A phenylalanine on a loop is the landmark of this site on eukaryotic uS8, a protein of the small ribosomal subunit. Beside it lie strands bearing further aromatic and aliphatic side chains, with charged residues around the rim. Our binder is a helical miniprotein of 91 residues.

Target sequence: MVRMNVLADALKSINNAEKRGKRQVLIRPCSKVIVRFLTVMMKHGYIGELEIIDDHRAGKIVVNLTGRLNKCGVISPRFDVQLKDLEKWQNNLLPSRQFGFIVLTTSAGIMDHEEARRKHTGGKILGFFF

Starting binder: SSEDEENQVIAILLLLILVARKLGLEKDKKKAQKKIFEFVSSDPSPEEIKEGYKFLAEVAEDILEVIEKSKDDNEGERKLVKQLLAIAKSH

All structures and binding effects here are model predictions, not experimental findings.

The binder's first helix lies across target Phe128, Ile102 and Phe79. Its second helix meets the landmark, target Phe99, and its fourth reaches target Phe79 and Leu86. Mutations always refer to the binder, and each variant is built on and compared with the reference, the best design so far.

Under Asn7Met and Leu18Ser, predicted affinity moves downward. In the first helix, methionine still lies against target Phe128 but gives up asparagine's hydrogen bond to the target's Val74 backbone. Serine loses leucine's contact with target His113, perhaps because it is too short. Either change could be responsible.

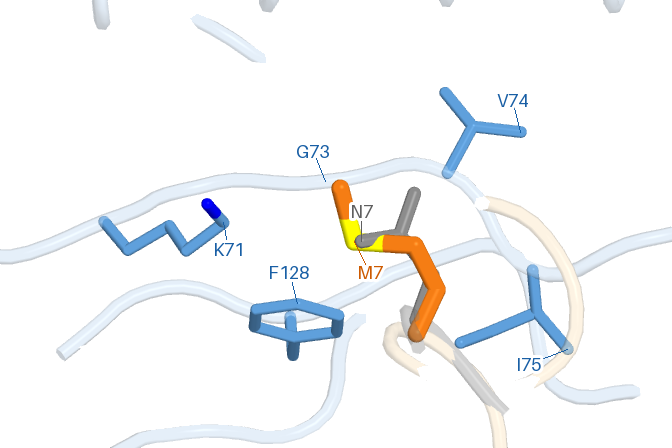
Asn7Met near target Val74 and Phe128, with the old side chain gray, the new one orange and target residues blue. The close-ups each come from a single predicted structure, whose polar contacts are dashed; the discussion ignores those that don't recur across predictions.

Arg21Phe with Leu80Phe is computed to be negative for binding. The binder's Arg21 hydrogen-bonds to target Gln98 and the Ser96 backbone. Phenylalanine rests against target Leu94 and Ser96 but cannot make those bonds, a plausible cost. In the fourth helix, the other new ring meets target Val81, while binder Leu84 leaves target Phe79.

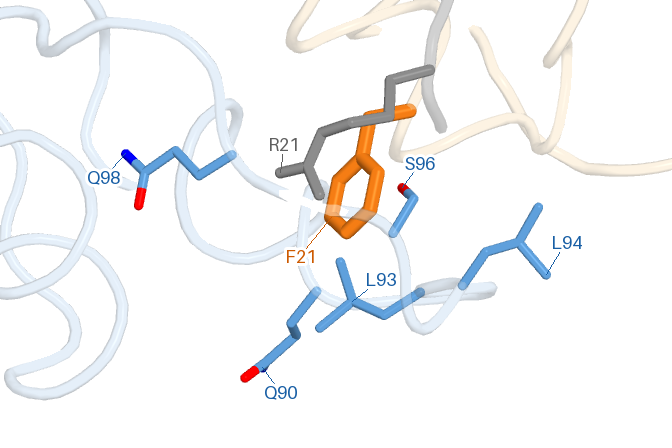
Arg21Phe near target Leu94, Ser96 and Gln98.

If Glu3Asn, Leu15Met, Arg21Leu and Lys22Ile are applied, binding is expected to go down. Methionine keeps leucine's partners, target Phe79, Val81, Ile102 and Ile125. Position 21 again loses its hydrogen bonds, however, and binder Leu14 and Ile36 lose contact with target Phe99. These losses may matter, though no mutation is isolated.

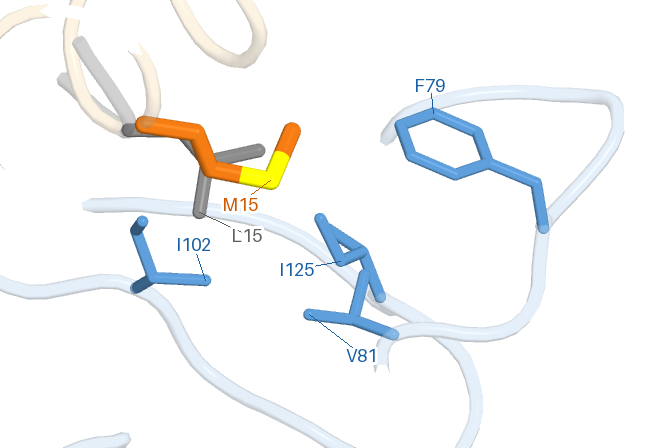
Leu15Met among target Phe79, Val81, Ile102 and Ile125.

The variant with Ile10Val, Leu14Glu, Arg21Ser and Glu77Gln is predicted to be severely impaired, and the model cannot place it reliably. In the reference, binder Leu14 sits against target Phe99, Ile102 and Phe128. Burying a carboxylate there would be costly, making glutamate a likely culprit, although the arginine is also gone.

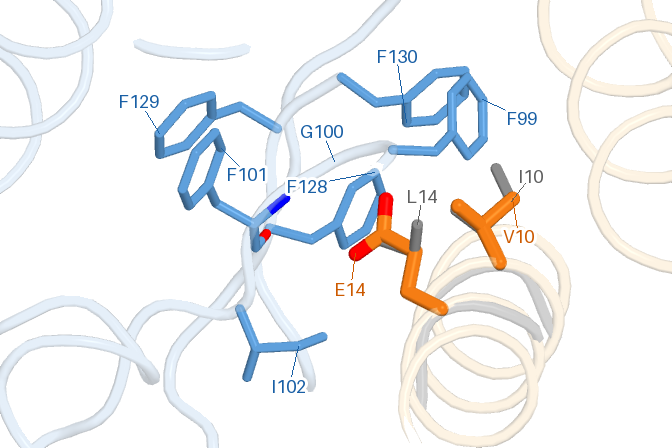
Leu14Glu and Ile10Val, laid onto the reference pose, near target Phe99, Ile102, Phe128 and Phe130.

The binder with Lys22Tyr and Phe37Leu is a stronger predicted hit and becomes the reference. Lysine lay against target Leu86 and Trp89. Tyrosine keeps Leu86 and adds packing and a hydrogen bond with target Arg117, so a ring with a polar tip seems to suit this mixed surface. In the second helix, leucine retains target Phe99 and also reaches Phe130.

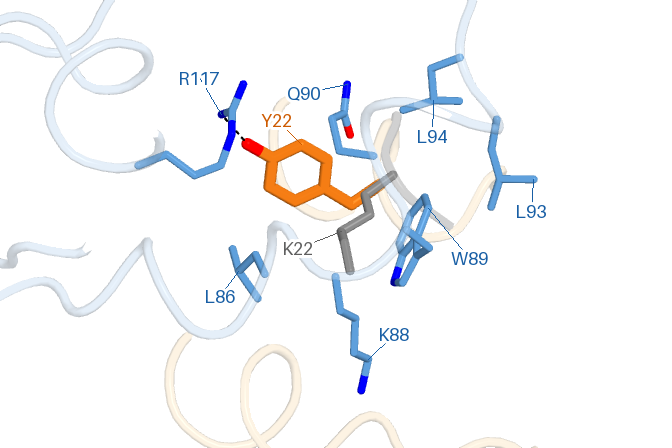
Lys22Tyr near target Leu86, Trp89 and Arg117.

Under Gln33Glu and Ile36Ala, modelled affinity moves upward, and both mutations are carried forward. These second-helix positions keep their partners: target Phe99 for glutamate, and Phe99 and Phe130 for alanine. The contacts therefore do not explain the gain, though alanine generally favors a helix more than isoleucine does.

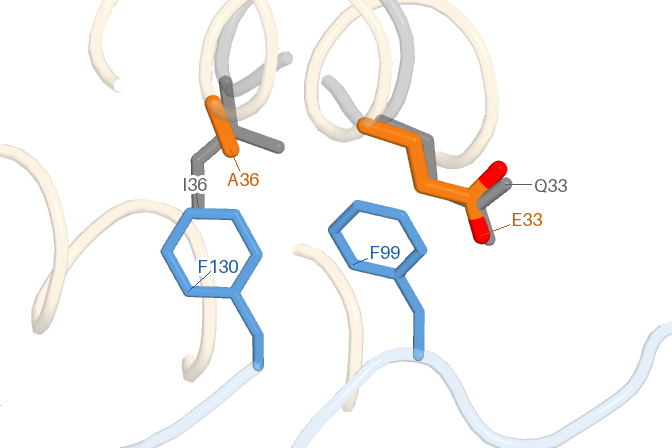
Ile36Ala and Gln33Glu beside target Phe99 and Phe130.

Asp72Lys with Gly76Ser is computed to be flat for binding, so the reference stays. Binder position 72, in a loop, has no lasting contact either way. Where glycine only grazed the target, serine hydrogen-bonds to its Asp85 backbone. An added hydrogen bond need not pay, possibly because it replaces one to water.

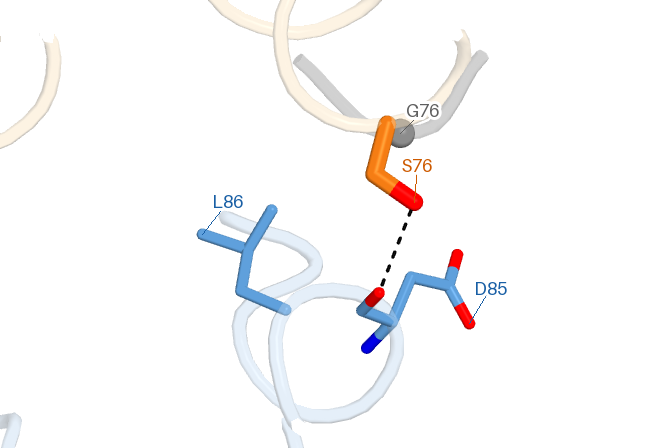
Gly76Ser beside target Asp85 and Leu86.

If Asp4Gln, Lys29Thr, Gly76Tyr and Gln83Tyr are applied, binding is predicted to fall sharply. The tyrosine at 76 reaches target Asp85 and Trp89 and takes over the hydrogen bond from binder Gln83 to the target's Asp80 backbone. But threonine loses lysine's contact with target Ser96, and binder Leu14, Leu15 and Tyr22 each shed hydrophobic contact. The added bulk may disturb the first helix's fit.

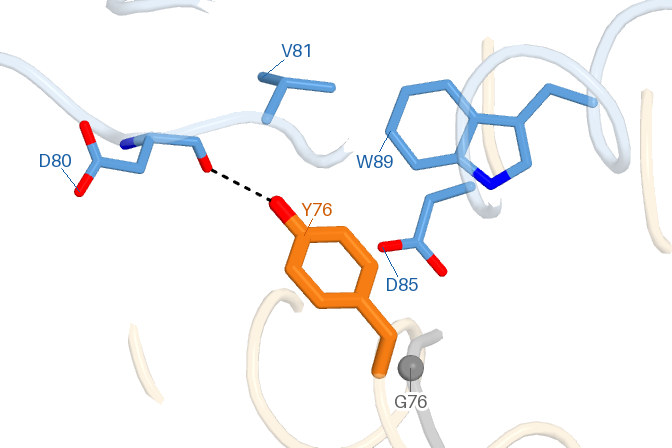
Gly76Tyr near target Asp80, Asp85 and Trp89, with the old binder laid onto the new pose.

In predicted binding, the Asp4Arg and Leu15Ile variant is essentially unchanged, and it is not kept. Arginine settles against target Ser76. Isoleucine holds target Ile102 and Ile125 but lets go of Phe79 and Val81. Position 15 appears to tolerate another aliphatic shape, unless the arginine masks a loss.

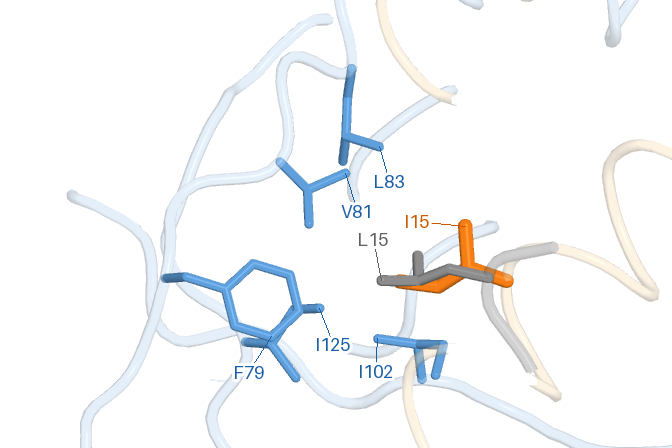
Leu15Ile among target Phe79, Val81, Ile102 and Ile125.

The binder with Asn7Tyr, Gln8Leu, Leu18Ile and Lys89Glu is a stronger hit in the model and becomes the reference. Tyrosine trades the bond to target Val74 for packing on Gly73, whose lack of a side chain leaves room for a ring, and keeps Phe128. Isoleucine retains target His113, leucine only brushes the target, and glutamate makes no steady contact. The backbone of binder Phe39 also gains a hydrogen bond to target Lys71. Credit belongs to the set.

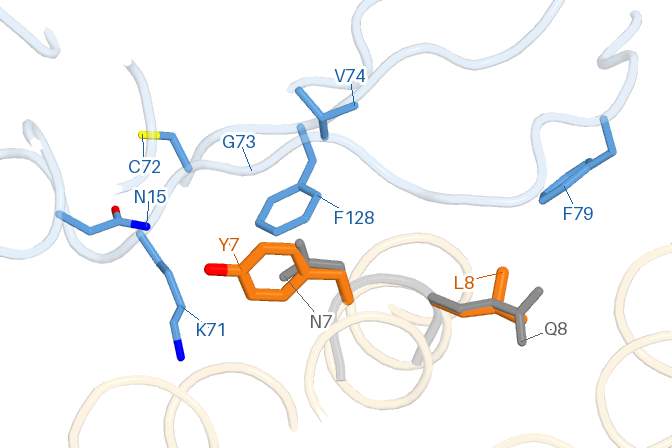
Asn7Tyr and Gln8Leu near target Gly73, Val74, Phe79 and Phe128.

Under Tyr22Phe, Leu23Val, Leu80Val and Ile87Leu, predicted affinity moves steeply downward. The binder shifts, position 22 loses target Leu86 and Arg117, and the salt bridges from binder Glu3 and Glu6 to target Lys12 and Lys71 break. Positions 80 and 87 keep their partners. The missing hydroxyl may contribute, but so may repacking within the binder.

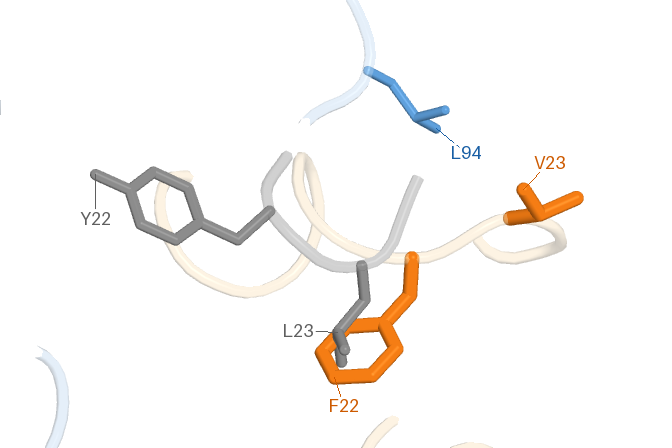
Tyr22Phe and Leu23Val with target Leu94, the old binder laid onto the new pose.

Ala11Leu with Leu23Ile is computed to be strongly negative for binding. Alanine fits against target Ile75, and leucine extends to Ile102 and Ile125 as well. Yet binder Leu15 loses target Phe79, and binder Arg21 loses its hydrogen bonds. The larger side chain may prop the helix away, although position 23, which does not contact the target, could act indirectly.

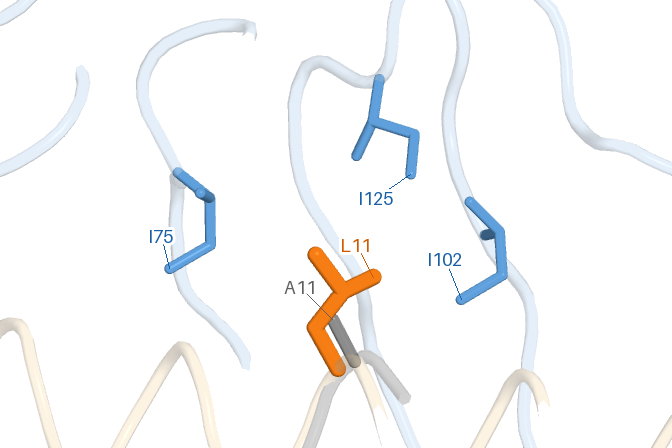
Ala11Leu against target Ile75, Ile102 and Ile125.

If Tyr7Asn and Asp28Ile are applied, binding is expected to stay flat, and the reference stands. Asparagine recovers its bond to the target's Val74 backbone and keeps Phe128, while position 28 stays off the interface. This suggests that tyrosine alone does not account for the earlier gain.

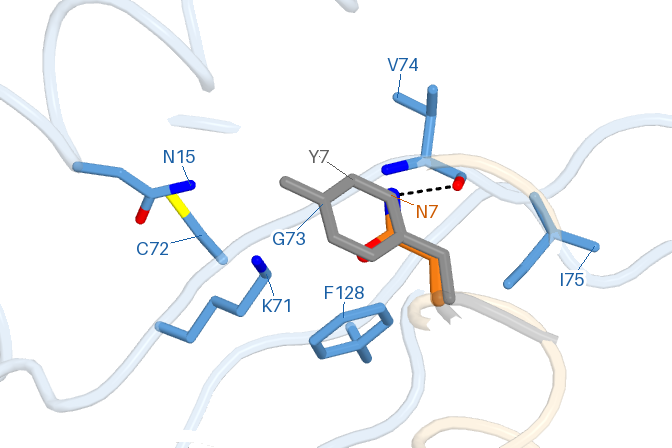
Tyr7Asn near target Gly73, Val74 and Phe128.

The Gly52Ala and Gly76Ser variant is unchanged in modelled binding and is set aside. Position 52, in the third helix, does not engage the target. Serine again meets target Asp85, this time without a hydrogen bond, and binder Glu3 loses its salt bridge. Serine at this edge seems tolerated but unrewarded.

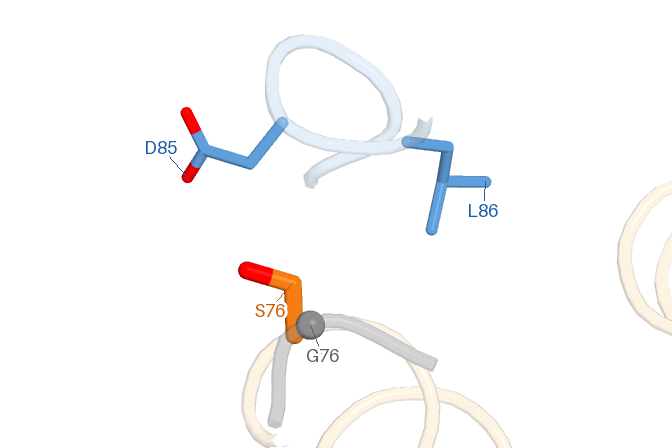
Gly76Ser next to target Asp85 and Leu86.

The binder with Glu3Lys and Leu15Asn is a far weaker predicted hit, with no trustworthy placement. Lysine would put a like charge near target Lys12, formerly glutamate's partner. Asparagine would put a polar amide among target Phe79, Val81 and Ile102. Both are plausible liabilities.

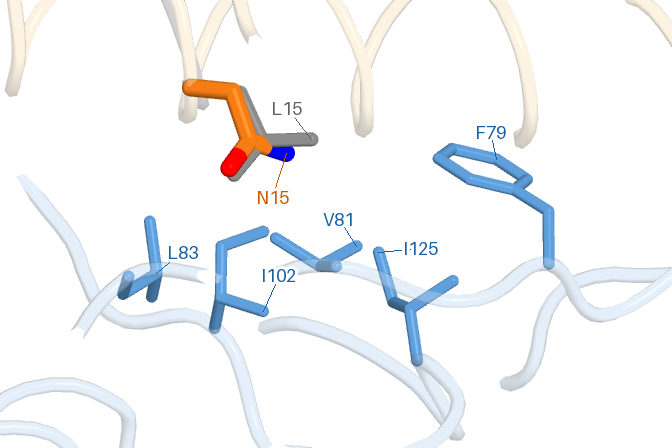
Leu15Asn, laid onto the reference pose, among target Phe79, Val81 and Ile102.

Under Glu33Asn and Leu84Glu, predicted affinity drops greatly, and the binding geometry becomes uncertain. In the reference, these positions cover target Phe99 and Phe79, respectively. Asparagine offers a shorter stem to the first ring, and glutamate brings charge to the second, so both patches may suffer.

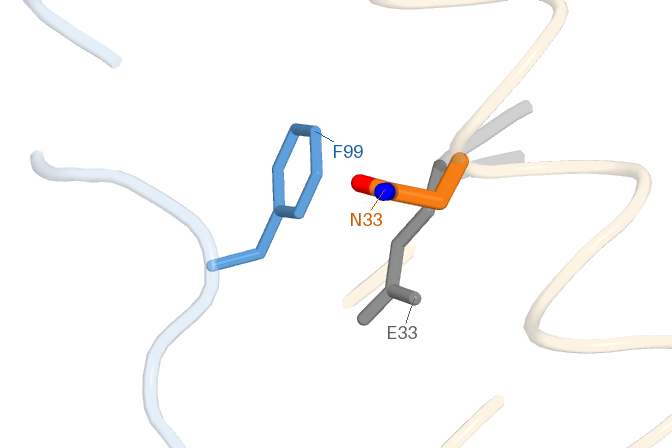
Glu33Asn, laid onto the reference pose, beside target Phe99.

Leu8Tyr, Leu14Ser, Arg21Ala and Tyr22Gln together are computed to be strongly negative for binding, and no dependable complex emerges. Serine would leave the hydrophobic patch around target Phe99 underfilled, alanine cannot make arginine's hydrogen bonds, and glutamine removes the ring against target Leu86 and Arg117. Their shares cannot be separated.

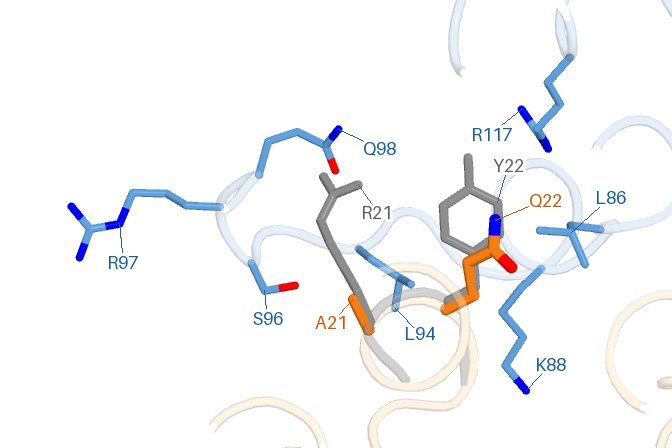
Tyr22Gln and Arg21Ala, laid onto the reference pose, near target Leu86, Ser96, Gln98 and Arg117.

The best design overall carries Asn7Tyr, Gln8Leu, Leu18Ile, Lys22Tyr, Gln33Glu, Ile36Ala, Phe37Leu and Lys89Glu. It is predicted to bind far better than the start, with a confidently modelled interface.

Final binder: SSEDEEYLVIAILLLLIIVARYLGLEKDKKKAEKKALEFVSSDPSPEEIKEGYKFLAEVAEDILEVIEKSKDDNEGERKLVKQLLAIAESH

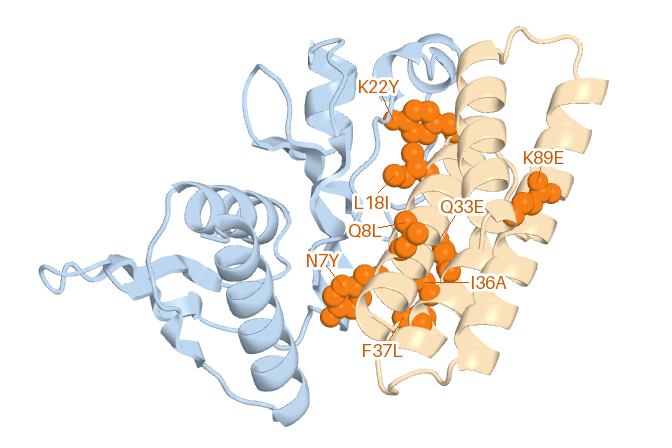
The final complex, with the target pale blue, the binder pale orange and side chains that differ from the start as orange spheres.

For this target, the predictions favor an aliphatic face on the binder's first helix: Ile10 and Leu14 against the patch formed by target Phe99, Phe128 and Phe130, leucine or isoleucine at 15 and 18, and a small alanine at 11 facing target Ile75. From the other helices, binder Ala36 and Leu37 meet target Phe130 and Phe99, while Leu84 and Ile87 cover target Phe79.

At the rim, they favor binder Arg21 bonding to target Ser96 and Gln98, Tyr22 against target Leu86 and Arg117, and glutamates facing target Lys12 and Lys71. Position 7 accepts tyrosine or asparagine. Since the mutations came in groups, the cautions are inferences: avoid polar residues at binder positions 14, 15 and 84, extra bulk at 11 or 76, and removal of Arg21.